Interviewer: The binder covers a patch of helices, strands and loops on the invasion protein regulator of Salmonella enterica.

The target sequence is: MPHFNPVPVSNKKFVFDDFILNMDGSLLRSEKKVNIPPKEYAVLVILLEAAGEIVSKNTLLDQVWGDAEVNEESLTRCIYALRRILSEDKEHRYIETLYGQGYRFNRPVVVVSPPAPQPTTHTLAILPFRCRIRFNPRVCITLS

The starting design, a 66-residue minibinder, is: QSEEEEFEYFVDLAEPEQDPTDLAGMVSFLIEEGNKELARRIMRYLEENGRPEVAAELEKYRALLQ

Predicted complex (target, then binder):
Amino acid sequence: MPHFNPVPVSNKKFVFDDFILNMDGSLLRSEKKVNIPPKEYAVLVILLEAAGEIVSKNTLLDQVWGDAEVNEESLTRCIYALRRILSEDKEHRYIETLYGQGYRFNRPVVVVSPPAPQPTTHTLAILPFRCRIRFNPRVCITLS
Amino acid sequence: QSEEEEFEYFVDLAEPEQDPTDLAGMVSFLIEEGNKELARRIMRYLEENGRPEVAAELEKYRALLQ
């Protein structure tokens, strides 16, 4: 597997009721981890980023399933799984279906964005010794 | 929670919208989880109280829920 450019990890969090959704893929409820599968997580992030605006079924299919040919039932099943994960009940409705339009997140959301982390060590700007030897698995000594 | 509380939740959720494709996803989800009894109850409710387009969309699940 090629080593990829690191993807920046946002410190942003979405907070609603007693849930916290982190951008690292995790969901907490009352500070305890809640299992959320990747598709459900992706759908939830898109709805939260839309800040209460309607997101069409096609937009969700395109962004979460990409080029895969899937039917709308895959999305609607995912929506109901997500409703179960959020423990929806009569007084706690999070996801609203709008017939003919799509879905929206229907509860107040607070976006928490801590200050951007400062680069911690320009002192490590020294030299990446480990990387000069192409075939040698001997690790260069890291100057962390 | 209890099966009756889940039934009431799904019924209450279904009535305000009644989007046929969304309701099909609900039934499909319950079947996939192995909760055919709740799926049957929801189907019966929707056949008795929903729009005809909903009943038509759910027809494909009728045989699975005998």

What is that surface like?

Designer: It mixes exposed tyrosines with many charged side chains, and the binder meets it mainly through its first two helices and the loop between them. All structures and binding changes here are computed predictions, not observations.

Interviewer: What does the first round, Glu33Met in the binder's second helix, do?

Designer: It ranks worse, so the starting design remains the template, the best so far. Neither side chain touches the target steadily. Binder Ser28 stops packing against target Glu73, but the cause is unclear.

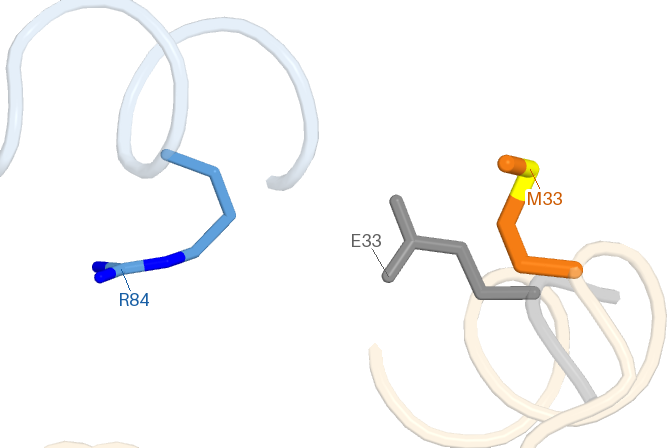
Glu33Met near target Arg84, with the old side chain gray, the new one orange and target residues blue. These views use one predicted model apiece and draw its polar contacts as dashes; the text follows the consensus of the predictions, so the two can differ.

Interviewer: And Asp19Thr, in the loop?

Designer: This is expected to be a much stronger binder, and it becomes the template. Threonine trades a salt bridge to target Lys57 for a hydrogen bond and still rests against target Tyr99. Binder Gln18 gains a hydrogen bond to target Thr97, although binder Ser28 loses target Glu73. The loop may simply settle better.

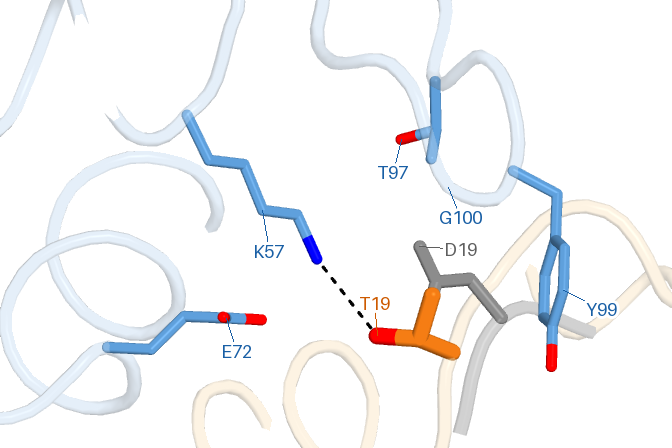
Asp19Thr with target Lys57, Thr97 and Tyr99.

Interviewer: What about Ala24Arg, in the second helix?

Designer: It ranks far worse. Alanine already touches target Glu73, and arginine adds a salt bridge to it. However, the binder's loop loses its hydrogen bonds to target Thr97 and Lys57, suggesting that the extra bulk displaces it.

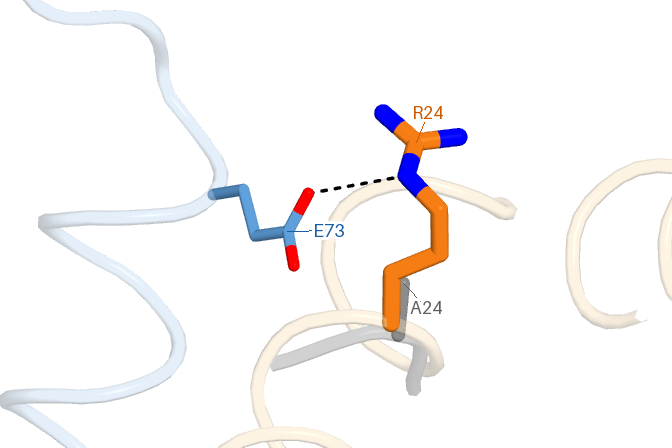
Ala24Arg with target Glu73.

Interviewer: How does Gln18Glu, in the loop, fare?

Designer: A much weaker binder is expected. Glutamine packs against target Thr97 and hydrogen-bonds to it, whereas glutamate turns to target Tyr80. The Thr97 site may need the amide, which can donate a hydrogen bond as a carboxylate cannot.

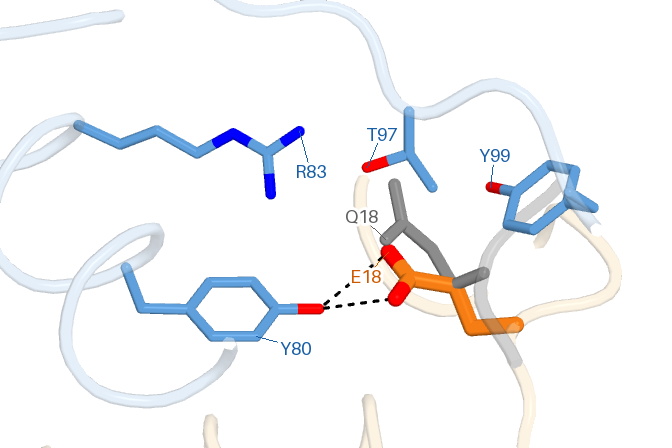
Gln18Glu with target Tyr80 and Thr97.

Interviewer: And Thr19Val?

Designer: That ranks far worse. Valine has threonine's shape without its hydroxyl, and it keeps neither the bond to target Lys57 nor the packing against target Tyr99. Since the charged aspartate also trails threonine, a small, neutral, polar group seems to fit best.

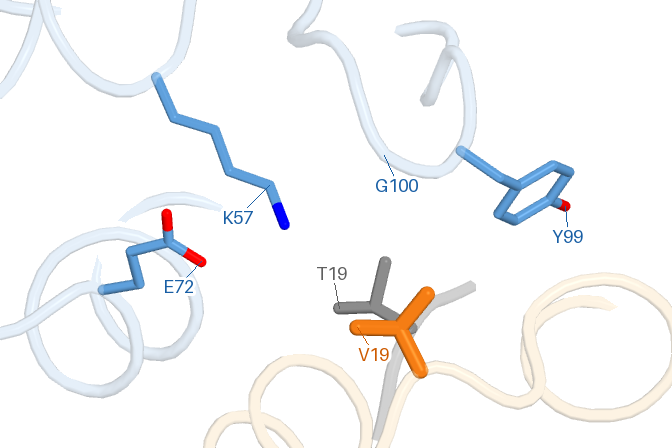
Thr19Val with target Lys57 and Tyr99.

Interviewer: What happens with Asp12Gln, in the first helix?

Designer: It is expected to be a far weaker binder. Glutamine still lies against target Lys90 but gives up the salt bridge to target Arg93. This basic loop probably favors a negative partner.

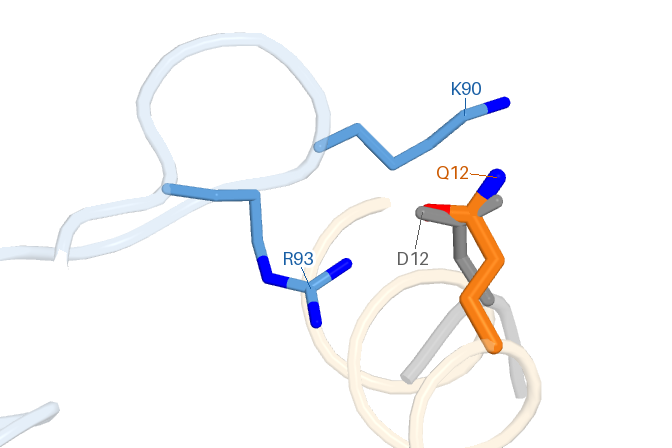
Asp12Gln with target Lys90 and Arg93.

Interviewer: And Tyr9Trp, in the same helix?

Designer: It ranks far worse. Tyrosine nestles among target Tyr80, Arg84, Glu88, Asp89 and Arg93, hydrogen-bonding to Glu88. With tryptophan, the binder cannot be placed reliably, so there are no new contacts to interpret.

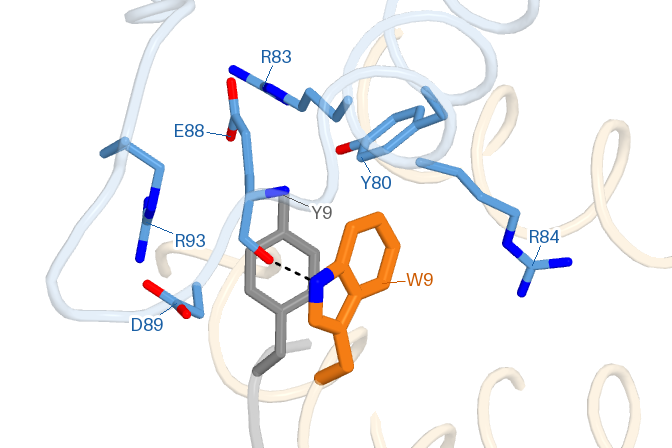
Tyr9Trp with target Tyr80, Arg84, Glu88, Asp89 and Arg93.

Interviewer: What does Asp12Pro do?

Designer: The design is expected to be a much weaker binder, and its position on the target is uncertain. Like glutamine, proline lacks the charge that pairs with target Arg93, and it may also distort the helix.

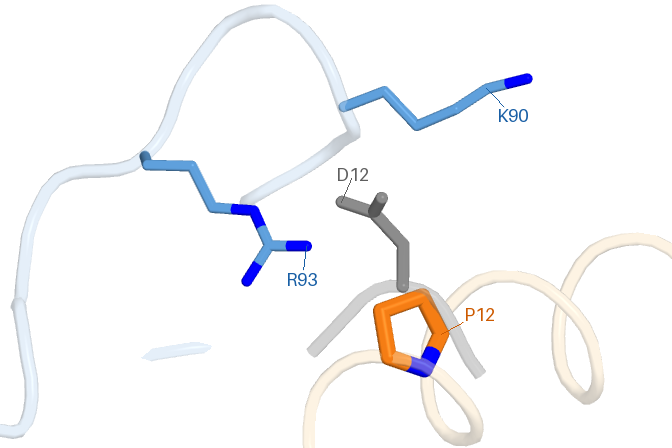
Asp12Pro with target Lys90 and Arg93.

Interviewer: How about Asp22His, early in the second helix?

Designer: It ranks far worse. In the template, aspartate forms a salt bridge with target Lys57 and a hydrogen bond with target Tyr103. Histidine, larger and mostly neutral, only leans on target Thr76, so the site seems to call for a compact acid.

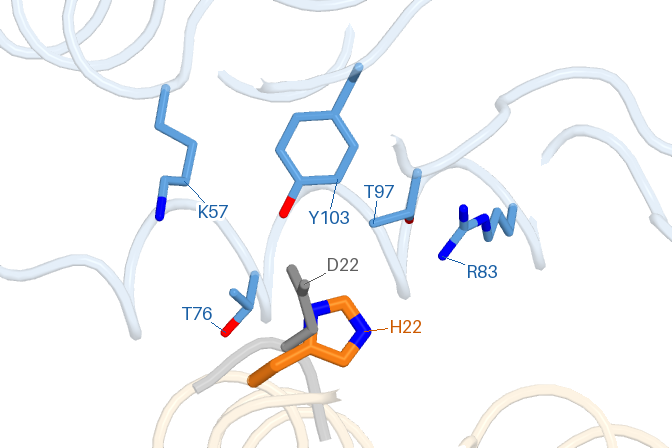
Asp22His with target Lys57, Thr76 and Tyr103.

Interviewer: And Phe29Tyr, further along that helix?

Designer: This ranks better and joins Asp19Thr in the template. The ring keeps its place against target Tyr80, Ala81 and Arg84, and now reaches Arg77. The hydroxyl makes no predicted hydrogen bond, so the gain may come from fuller packing.

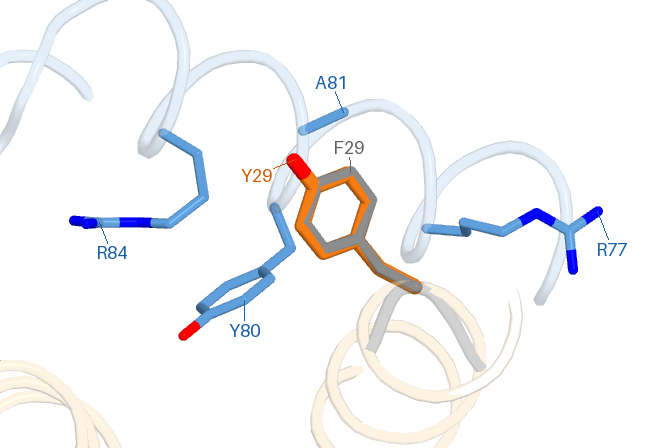
Phe29Tyr with target Arg77, Tyr80, Ala81 and Arg84.

Interviewer: What comes of Thr21Gln, in the same helix?

Designer: We expect a far weaker binder. Threonine sits against target Glu72 and Glu73, with a backbone hydrogen bond to Thr76. Glutamine only grazes Glu73 and Thr76, and binder Thr19 lets go of target Lys57. A short side chain probably allows a closer approach.

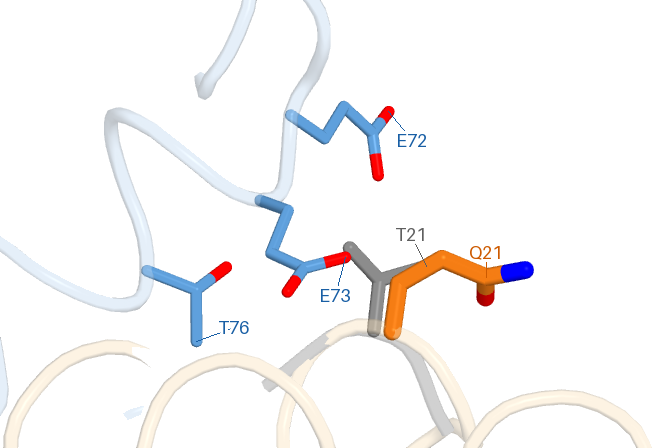
Thr21Gln with target Glu72, Glu73 and Thr76.

Interviewer: What about Tyr9Trp on this newer template?

Designer: It again ranks far worse. This time the binder can be placed, and tryptophan keeps much of the packing and reaches target Arg83. It loses target Arg93 and the hydrogen bond to Glu88, so tyrosine's size and hydroxyl may both matter.

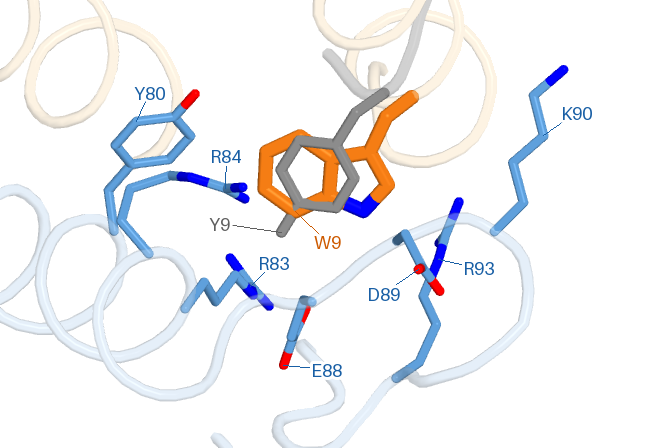
Tyr9Trp with target Tyr80, Arg83, Arg84, Glu88 and Arg93.

Interviewer: And Glu6Asp, in the first helix?

Designer: It is expected to be a much weaker binder. Both acids pair with target Arg84, but binder Tyr9 loses target Tyr80 and Arg84, and binder Gln18 moves off target Thr97. Keeping the bridge with a shorter side chain may pull the helix out of position.

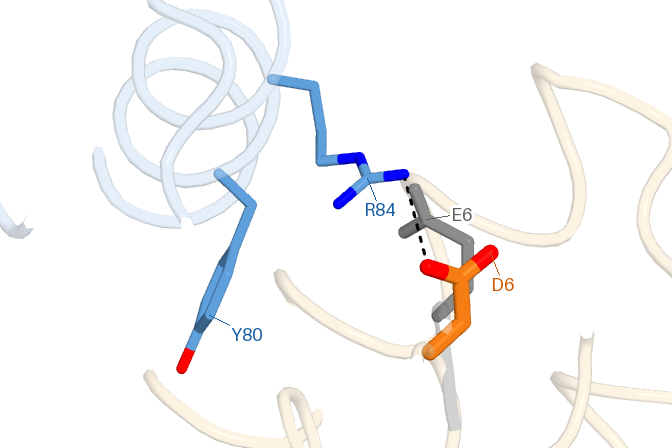
Glu6Asp with target Tyr80 and Arg84.

Interviewer: How does Glu32Ala, in the second helix, compare?

Designer: It ranks about the same, and the template keeps glutamate. Alanine gives up both packing and a salt bridge with target Arg77, so that pairing appears to contribute little.

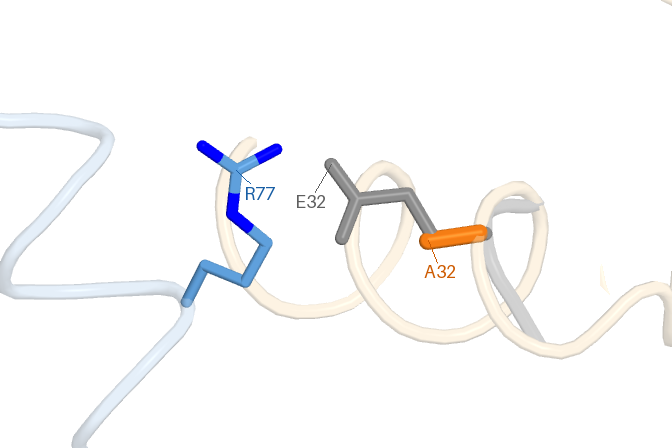
Glu32Ala with target Arg77.

Interviewer: What about Leu13Met, in the first helix?

Designer: The change ranks far worse. Leucine fits against target Tyr80, Arg83 and Arg93, while methionine retains only Arg83. Binder Leu30 also loses target Tyr80. Branched leucine seems to fill this space better than a flexible, unbranched chain.

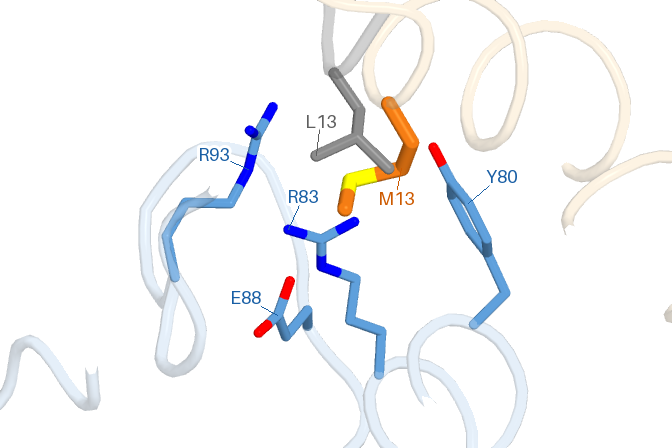
Leu13Met with target Tyr80, Arg83 and Arg93.

Interviewer: And Arg41Met, in the third helix?

Designer: A far weaker binder is expected. Neither residue has a lasting contact with the target, yet binder Tyr9 and Leu30 lose target Tyr80, and binder Gln18 leaves target Thr97. The effect may pass through the binder's fold, but the contacts do not establish that.

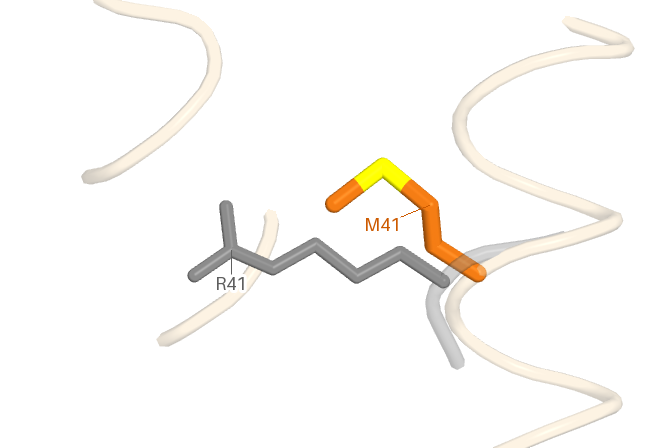
Arg41Met, with no target residue close enough to draw.

Interviewer: Which design is best overall?

Designer: Asp19Thr/Phe29Tyr ranks far better than the start, and its interface is predicted with confidence.

Its sequence is: QSEEEEFEYFVDLAEPEQTPTDLAGMVSYLIEEGNKELARRIMRYLEENGRPEVAAELEKYRALLQ

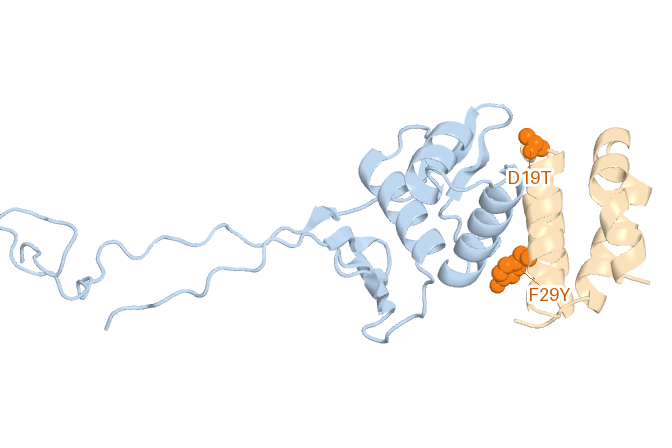
The final complex, with the target pale blue, the binder pale orange and the side chains that differ from the start as orange spheres.

Interviewer: So what does this target want from a binder?

Designer: The predictions favor close packing around target Tyr80 and its neighboring arginines, supplied by binder Tyr9, Leu13 and Tyr29, with Met26 and Leu30 alongside. They favor acids of suitable length: binder Glu6 for target Arg84, Asp12 for target Arg93, and Asp22 for target Lys57 and Tyr103. The binder's loop does best with neutral polar side chains, Gln18 facing target Thr97 and Thr19 facing target Lys57, while binder Thr21 and Ala24 stay small beside target Glu73.

They argue against extra bulk at binder positions 9, 21, 22 and 24, removing the charge at 12, charging 18 or 19, or taking away the hydroxyl at 19. Methionine fares poorly at 13, and even at 33 and 41, which lack steady target contacts. Salt bridges alone are an unreliable guide: the one from binder Glu32 appears dispensable, and adding one at position 24 does not make up for the loop contacts lost.